Q: The target is a phage tail assembly chaperone from Kaistia: MATREDPDEATRFVWDAFWCLTTDRPVGFATGPIPWTAIDRFAIRHRLDDADSFERFHALIRAMDSTYLDHLEREREKARKDQPHNGNA

The starting binder is an antibody Fv: VH: EVQLVESGGGLVQPGGSLRLSCAASGFTDSFLGLHWVRQAPGKGLEWVAATYELFGYKTYADSVKGRFTISADTSKNTAYLQMNSLRAEDTAVYYCARPESIISRSMAYWGQGTLVTVSS VL: DIQMTQSPSSLSASVGDRVTITCRASQSSVIFVAWYQQKPGKAPKLLIYSDTNLQSGVPSRFSGSRSGTDFTLTISSLQPEDFATYYCQQVGSDSTFGQGTKVEIK

Folding the sequences together gives this model.
Amino acid sequence: MATREDPDEATRFVWDAFWCLTTDRPVGFATGPIPWTAIDRFAIRHRLDDADSFERFHALIRAMDSTYLDHLEREREKARKDQPHNGNA
Amino acid sequence: EVQLVESGGGLVQPGGSLRLSCAASGFTDSFLGLHWVRQAPGKGLEWVAATYELFGYKTYADSVKGRFTISADTSKNTAYLQMNSLRAEDTAVYYCARPESIISRSMAYWGQGTLVTVSS
Amino acid sequence: DIQMTQSPSSLSASVGDRVTITCRASQSSVIFVAWYQQKPGKAPKLLIYSDTNLQSGVPSRFSGSRSGTDFTLTISSLQPEDFATYYCQQVGSDSTFGQGTKVEIK
Repeated sequence: MATREDPDEATRFVWDAFWCLTTDRPVGFATGPIPWTAIDRFAIRHRLDDADSFERFHALIRAMDSTYLDHLEREREKARKDQPHNGNA
Repeated sequence: EVQLVESGGGLVQPGGSLRLSCAASGFTDSFLGLHWVRQAPGKGLEWVAATYELFGYKTYADSVKGRFTISADTSKNTAYLQMNSLRAEDTAVYYCARPESIISRSMAYWGQGTLVTVSS
Repeated sequence: DIQMTQSPSSLSASVGDRVTITCRASQSSVIFVAWYQQKPGKAPKLLIYSDTNLQSGVPSRFSGSRSGTDFTLTISSLQPEDFATYYCQQVGSDSTFGQGTKVEIK
């Protein structure tokens, strides 16, 4: 982005980027983080390739991803604790 | 089971204020996001606002920016829409709606709606 | 904001007909589109999410497709319960609905 005049536009860009990137997660036993390479390729395509722009973008995506992954782990822990136990039935 | 229930609709004069509530129950997932969508009598759907409390992210349709405020109390699984400076064109049934997952952001669950009438 | 222009505004069709409804996004930045069915006095019902994915419990006669900024809902063989109003929704940072398409019995 060559010119920035509205903080809400930057927030929208990162928000939309996160949703585009969340489909690139590793699929398997558990939900993994968005890969660094996916974040890098997204940044390059949107011309966020100078050091300051990339570092800021990557940090914001990683923070959102960490928040989301922590949320998923808390929900998994809650589901485990709430399961009925049939061991002595 | 899964339920969204709106409340707080009613008759109000132009320039007045009203607060809508949306109580969520029966969901096994945390309160990830909640949307308000309105429908004027005989008209189509209009998205109004959303809050994603996990991320502290709120967004509004241009038609309501500066007049409406969306908020939530996650301990009560309840979202709110504070509507100020109401106009006749805000007259509508207001639905709250929730996506199945944060990824899709499509409204899989809907309440039955609460009517807001803005009239002299 | 991205505007969604939906067409037609209404159509008349018979049971068994193939019905096609189109939405066009005003900007190429559109991410995903969802489709909803609404009957009088009822809340909308999600049919299609993420352009092409069928929501659980929705019959396979419903399908969604995308070409650039053009999005299409197709009902391959219209049934009596399909007479309703249909809406597209773009799902991005701000969300917007199309104006709706009323599908009426001929």

How does it sit on the target?

A: All structures and outcomes here are computed, not measured. HC and LC mark the binder's heavy and light chains, each numbered sequentially; residues without either label are the target's.

The Fv lies against a helical surface. In CDR-H2, HC Tyr52, HC Leu54, HC Phe55 and HC Tyr57 cover a patch formed by Thr11, Trp15, Met64, Thr67 and His71. CDR-H3 meets Trp19, Thr22 and Tyr68, and its HC Arg105 forms a salt bridge with Asp16. CDR-H1 reaches His71 and Glu75, while the light chain contacts Arg12, Asp16 and Cys20.

Q: Give me a call on HC L54Y: keep, cut, or indifferent?

A: Cut; predicted binding worsens. HC Leu54 rests against the target's Thr67 and His71, and with tyrosine there the design has no reliable placement. The larger ring may not fit against that helix.

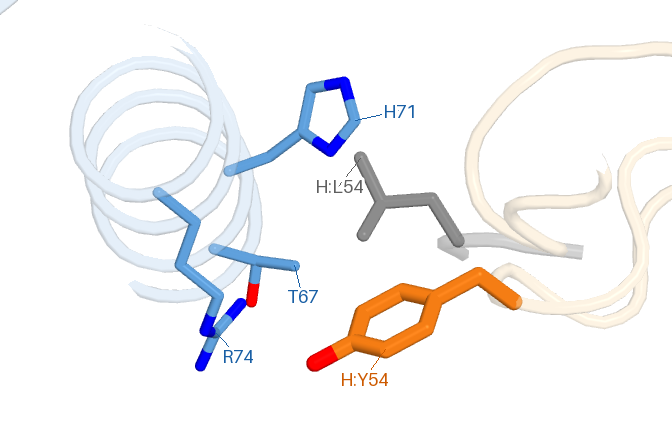
HC L54Y near Thr67, His71 and Arg74, with the old side chain gray, the new one orange and target residues blue. Throughout, dashed lines are the polar contacts of just the one model drawn; the text counts only contacts that most of the models share.

Q: Is complex formation with the target favoured or disfavoured by HC D29W?

A: Disfavoured, by prediction. HC Asp29 in CDR-H1 hydrogen-bonds to His71 but lies near the like-charged Glu75. Tryptophan removes the charge, yet the pose becomes uncertain. Losing the polar partner for His71, or adding so much bulk, may outweigh any relief.

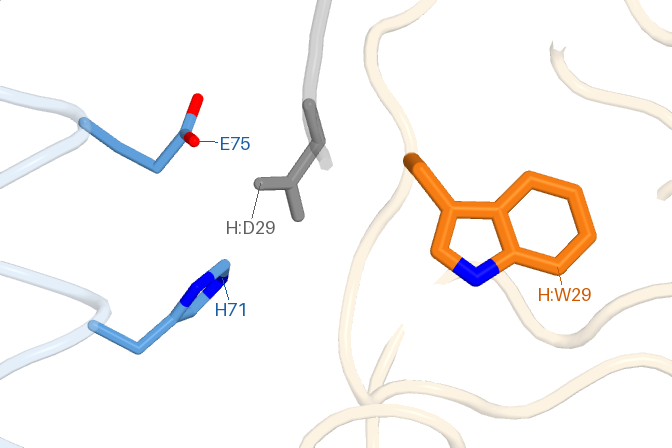
HC D29W laid onto the earlier pose, with target His71 and Glu75.

Q: LC S93T: keep or toss, binding-wise?

A: Toss; modelled binding worsens. LC Ser93 in CDR-L3 touches Arg12 and hydrogen-bonds to Asp16 through both backbone and side chain. Threonine retains a hydroxyl, but no dependable pose emerges, so perhaps its extra methyl crowds this arrangement.

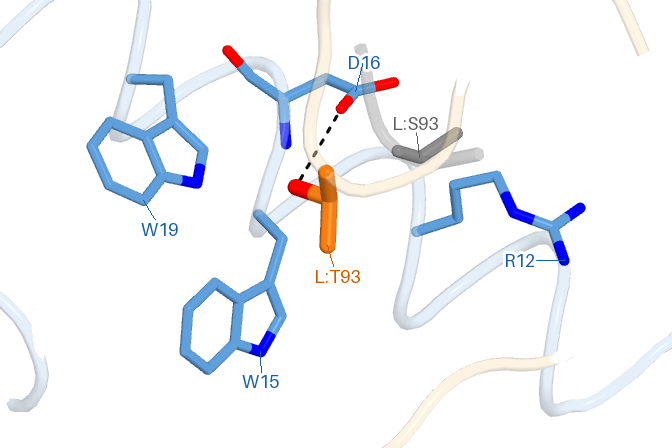
LC S93T with target Arg12, Trp15, Asp16 and Trp19.

Q: Which direction does the affinity for the target move with HC Y57F?

A: Nowhere much; it is predicted to stay put. Phenylalanine lies against Thr11 and Trp15 as tyrosine does, and HC Phe55 picks up Phe18. The hydroxyl appears dispensable, but removing it brings no clear gain, so tyrosine stays.

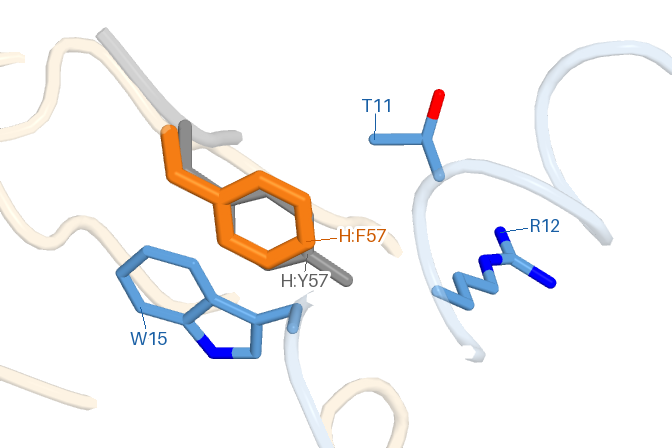
HC Y57F with target Thr11, Arg12 and Trp15.

Q: True or false: HC I103E would impair recognition of the target.

A: False; recognition is expected to improve. In CDR-H3, isoleucine's contact with Thr22 gives way to a hydrogen bond from glutamate to Tyr68, while HC Ser30 loses its bond to Glu75. A carboxylate is a good acceptor for a tyrosine hydroxyl, which plausibly pays for the losses. This becomes the best design so far, and the swap carries forward.

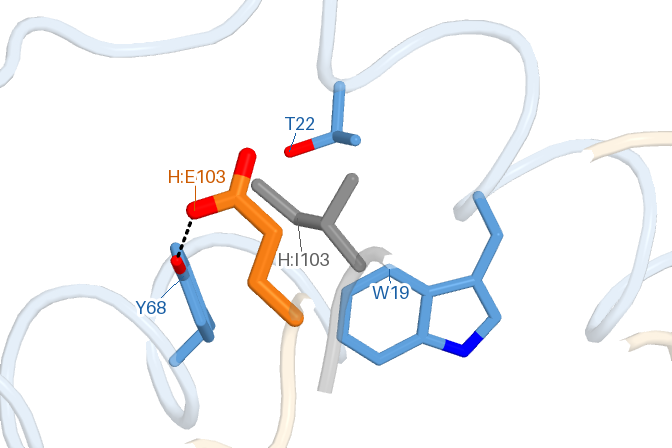
HC I103E with target Trp19, Thr22 and Tyr68.

Q: What is your call on adding HC Y57T: keep, cut, or indifferent?

A: Cut; computed binding worsens. Tyrosine covers Thr11 and Trp15, whereas threonine only grazes Trp15 and is probably too short. HC Phe55 gains contact with Trp19 and LC Asp94 adds packing against Arg12, but LC Ser93 loses a hydrogen bond to Asp16.

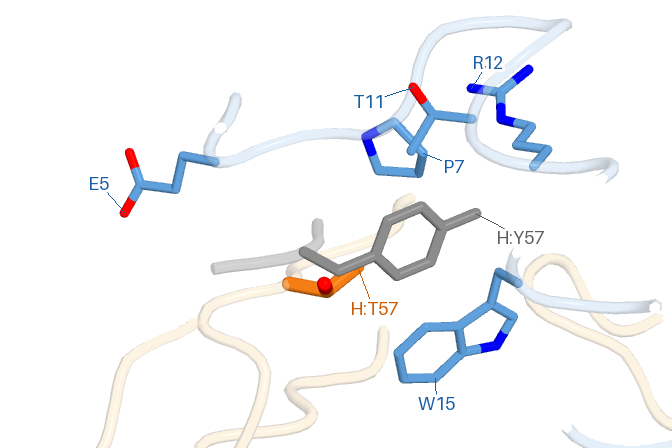
HC Y57T with target residues including Thr11, Arg12 and Trp15.

Q: Does HC Y57A favour or disfavour complex formation?

A: It strongly disfavours it in the prediction. The binder can no longer be placed with confidence. A lone methyl presumably leaves bare the surface of Thr11 and Trp15 that the ring covers.

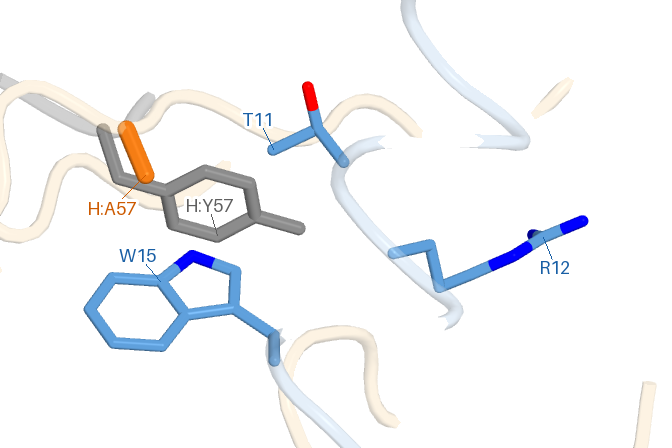
HC Y57A with target Thr11, Arg12 and Trp15.

Q: For binding, keep or toss LC S93K?

A: Toss; predicted binding weakens. In the best design so far, serine nestles against Arg12 and Trp15 and hydrogen-bonds to Asp16. Lysine makes a backbone hydrogen bond to Arg12 and merely leans on Asp16, with no salt bridge. A small, well-placed hydroxyl seems to suit this aspartate better than a long side chain of opposite charge.

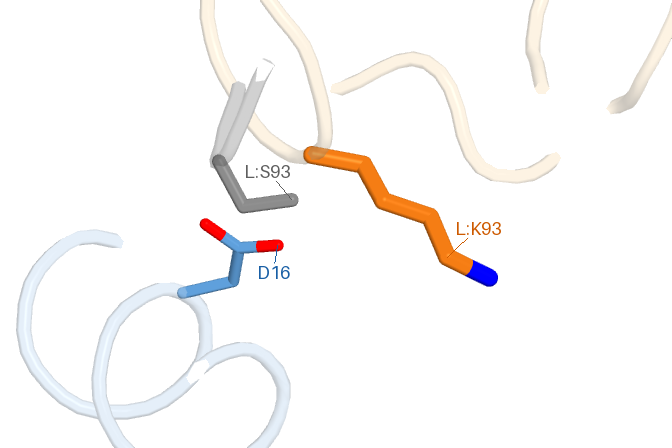
LC S93K with target Asp16, the old binder laid onto the new pose.

Q: Which way does affinity move with HC Y57R?

A: Modelled affinity stays about level. Arginine also reaches Thr11 and Trp15, and its flat guanidinium group may stand in for the ring. The pose shifts, though: LC Val30 meets Asp16 and LC Phe32 meets Trp19 and Cys20, while LC Ile31 leaves Cys20 and LC Ser93 loses a hydrogen bond to Asp16. The swap is not carried forward.

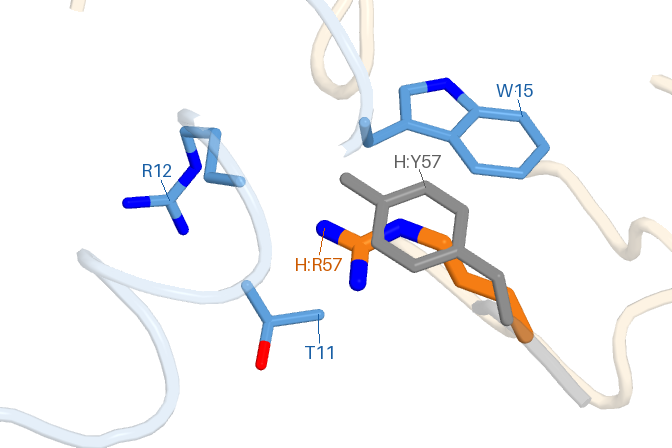
HC Y57R with target Thr11, Arg12 and Trp15.

Q: True or false: HC T28Y would impair recognition of the target.

A: True; recognition is predicted to suffer. HC Thr28 in CDR-H1 only brushes Lys78, and tyrosine finds no lasting partner on the target. So small a change in contacts does not explain the decline. Threonine stays.

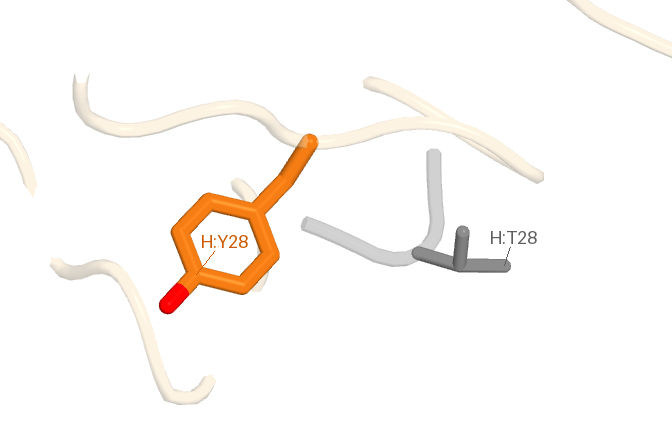
HC T28Y, the old binder laid onto the new pose, with no target residue near enough to draw.

Q: Give me a call on HC L54T: keep, cut, or indifferent?

A: Cut; computed binding is far worse. Leucine's fit against Thr67 and His71 gives way to an uncertain pose. Since both the smaller threonine and the larger tyrosine do worse, this spot may need a medium-sized, nonpolar side chain.

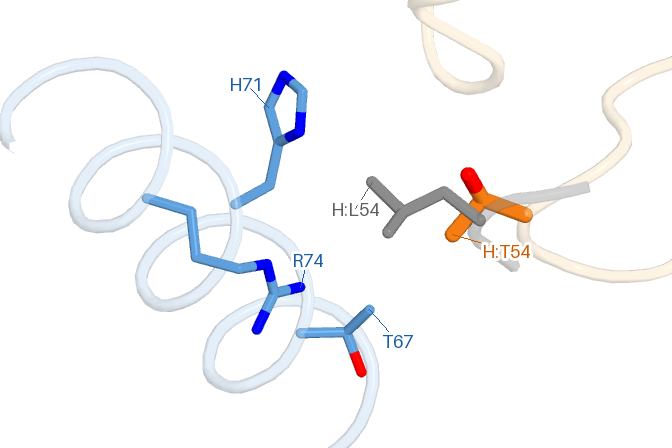
HC L54T with target Thr67, His71 and Arg74.

Q: Is complex formation favoured or disfavoured by HC I102L?

A: Favoured, as modelled. Both isomers sit against Trp19 and Tyr68 from CDR-H3, and elsewhere LC Asp94 gains packing against Arg12. The local partners do not explain the gain, although branching farther from the backbone may fit the rings better. The swap joins HC I103E in the best design so far.

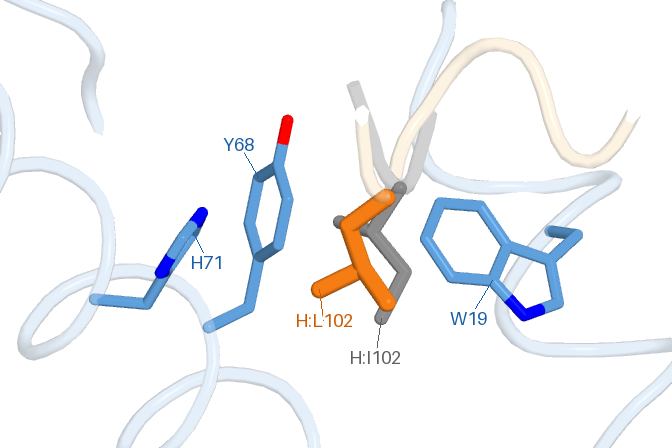
HC I102L with target Trp19, Tyr68 and His71.

Q: LC D94L: keep or toss, binding-wise?

A: Keep; predicted binding improves. LC Asp94 in CDR-L3 both presses against Arg12 and forms a salt bridge with it, and leucine retains only the packing. A salt bridge can be worth little once its charges shed water, so nonpolar contact with the arginine may serve better. The best design so far now includes this swap.

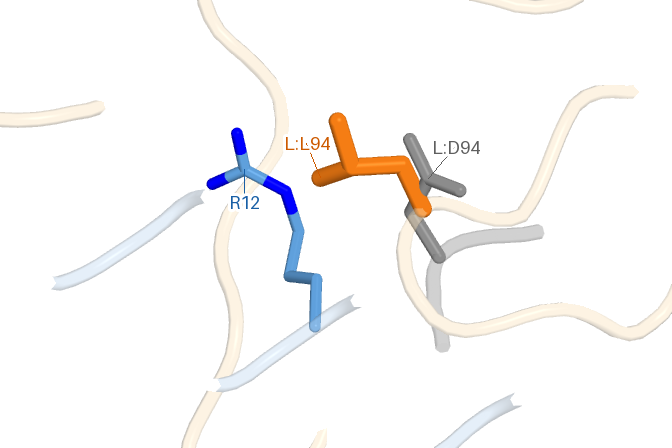
LC D94L with target Arg12.

Q: Which direction does affinity take with HC Y57L?

A: Downward, in the prediction. Leucine holds Trp15 but loses Thr11, and HC Phe55 comes away from Trp19 and Tyr68. New contacts from HC Thr59 to Arg12 and LC Ile31 to Cys20 apparently do not compensate. Hydrophobicity alone seems insufficient here, and tyrosine stays.

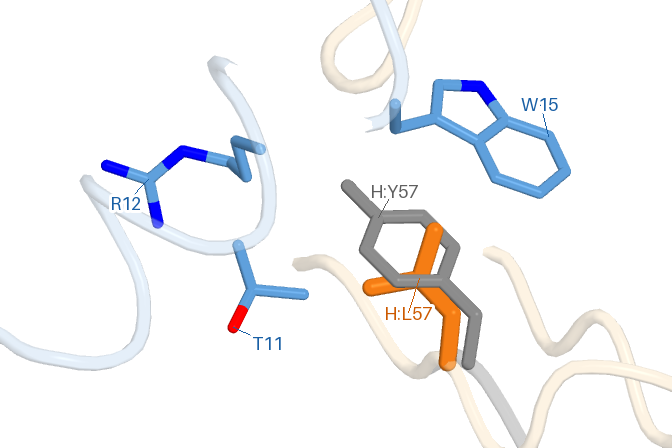
HC Y57L with target Thr11, Arg12 and Trp15.

Q: True or false: LC V30N would impair recognition of the target.

A: False; computed recognition stays about steady. LC Val30 in CDR-L1 has no consistent target contact, while asparagine touches Cys20 and hydrogen-bonds to His46. That bond may only replace one the amide would make with water. The swap is left out.

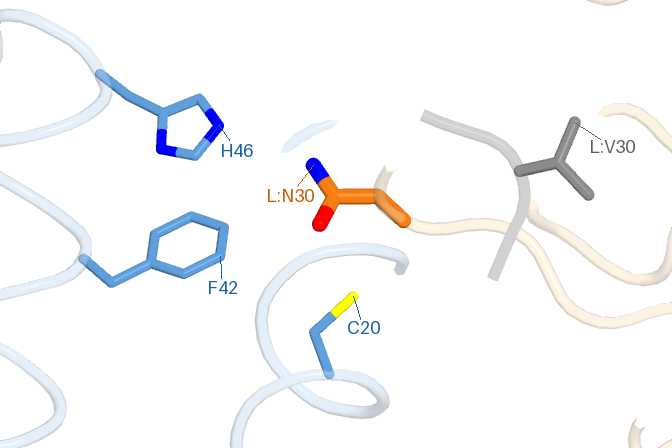
LC V30N with target Cys20, Phe42 and His46, the old binder laid onto the new pose.

Q: Which design is best overall?

A: The one carrying HC I102L/I103E and LC D94L: VH: EVQLVESGGGLVQPGGSLRLSCAASGFTDSFLGLHWVRQAPGKGLEWVAATYELFGYKTYADSVKGRFTISADTSKNTAYLQMNSLRAEDTAVYYCARPESLESRSMAYWGQGTLVTVSS VL: DIQMTQSPSSLSASVGDRVTITCRASQSSVIFVAWYQQKPGKAPKLLIYSDTNLQSGVPSRFSGSRSGTDFTLTISSLQPEDFATYYCQQVGSLSTFGQGTKVEIK

It is predicted to bind far better than the start, with moderate confidence in the modelled interface.

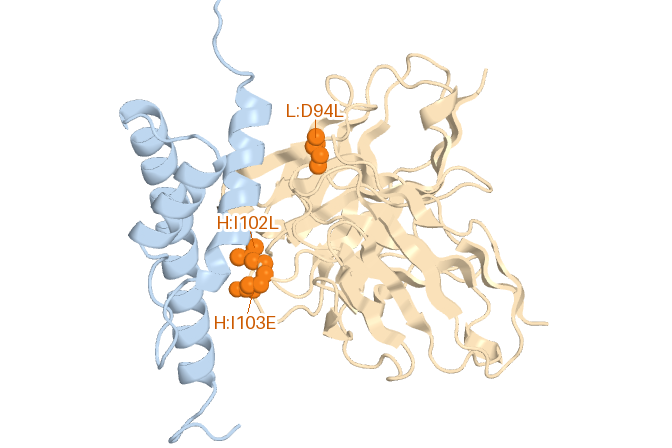
The final complex, with the target pale blue, the binder pale orange and side chains that differ from the start as orange spheres.

Q: What does this target want from a binder?

A: The predictions favour close nonpolar cover of its aromatic residues. HC Tyr52 and HC Phe55 meet Trp15, with the latter also spanning Trp19, Met64, Thr67 and Tyr68. Leucine is preferred at HC 54, against Thr67 and His71, and at HC 102, against Trp19, Tyr68 and His71. HC 57 seems to need a long side chain with a flat group, reaching both Thr11 and Trp15: tyrosine, phenylalanine or arginine.

Around that core, they favour glutamate at HC 103 for Tyr68, serine at LC 93 for Asp16, and leucine over aspartate at LC 94 beside Arg12. They argue against shorter side chains at HC 57, tyrosine or threonine at HC 54, enlarging LC 93, and bulky aromatics at HC 28 or HC 29.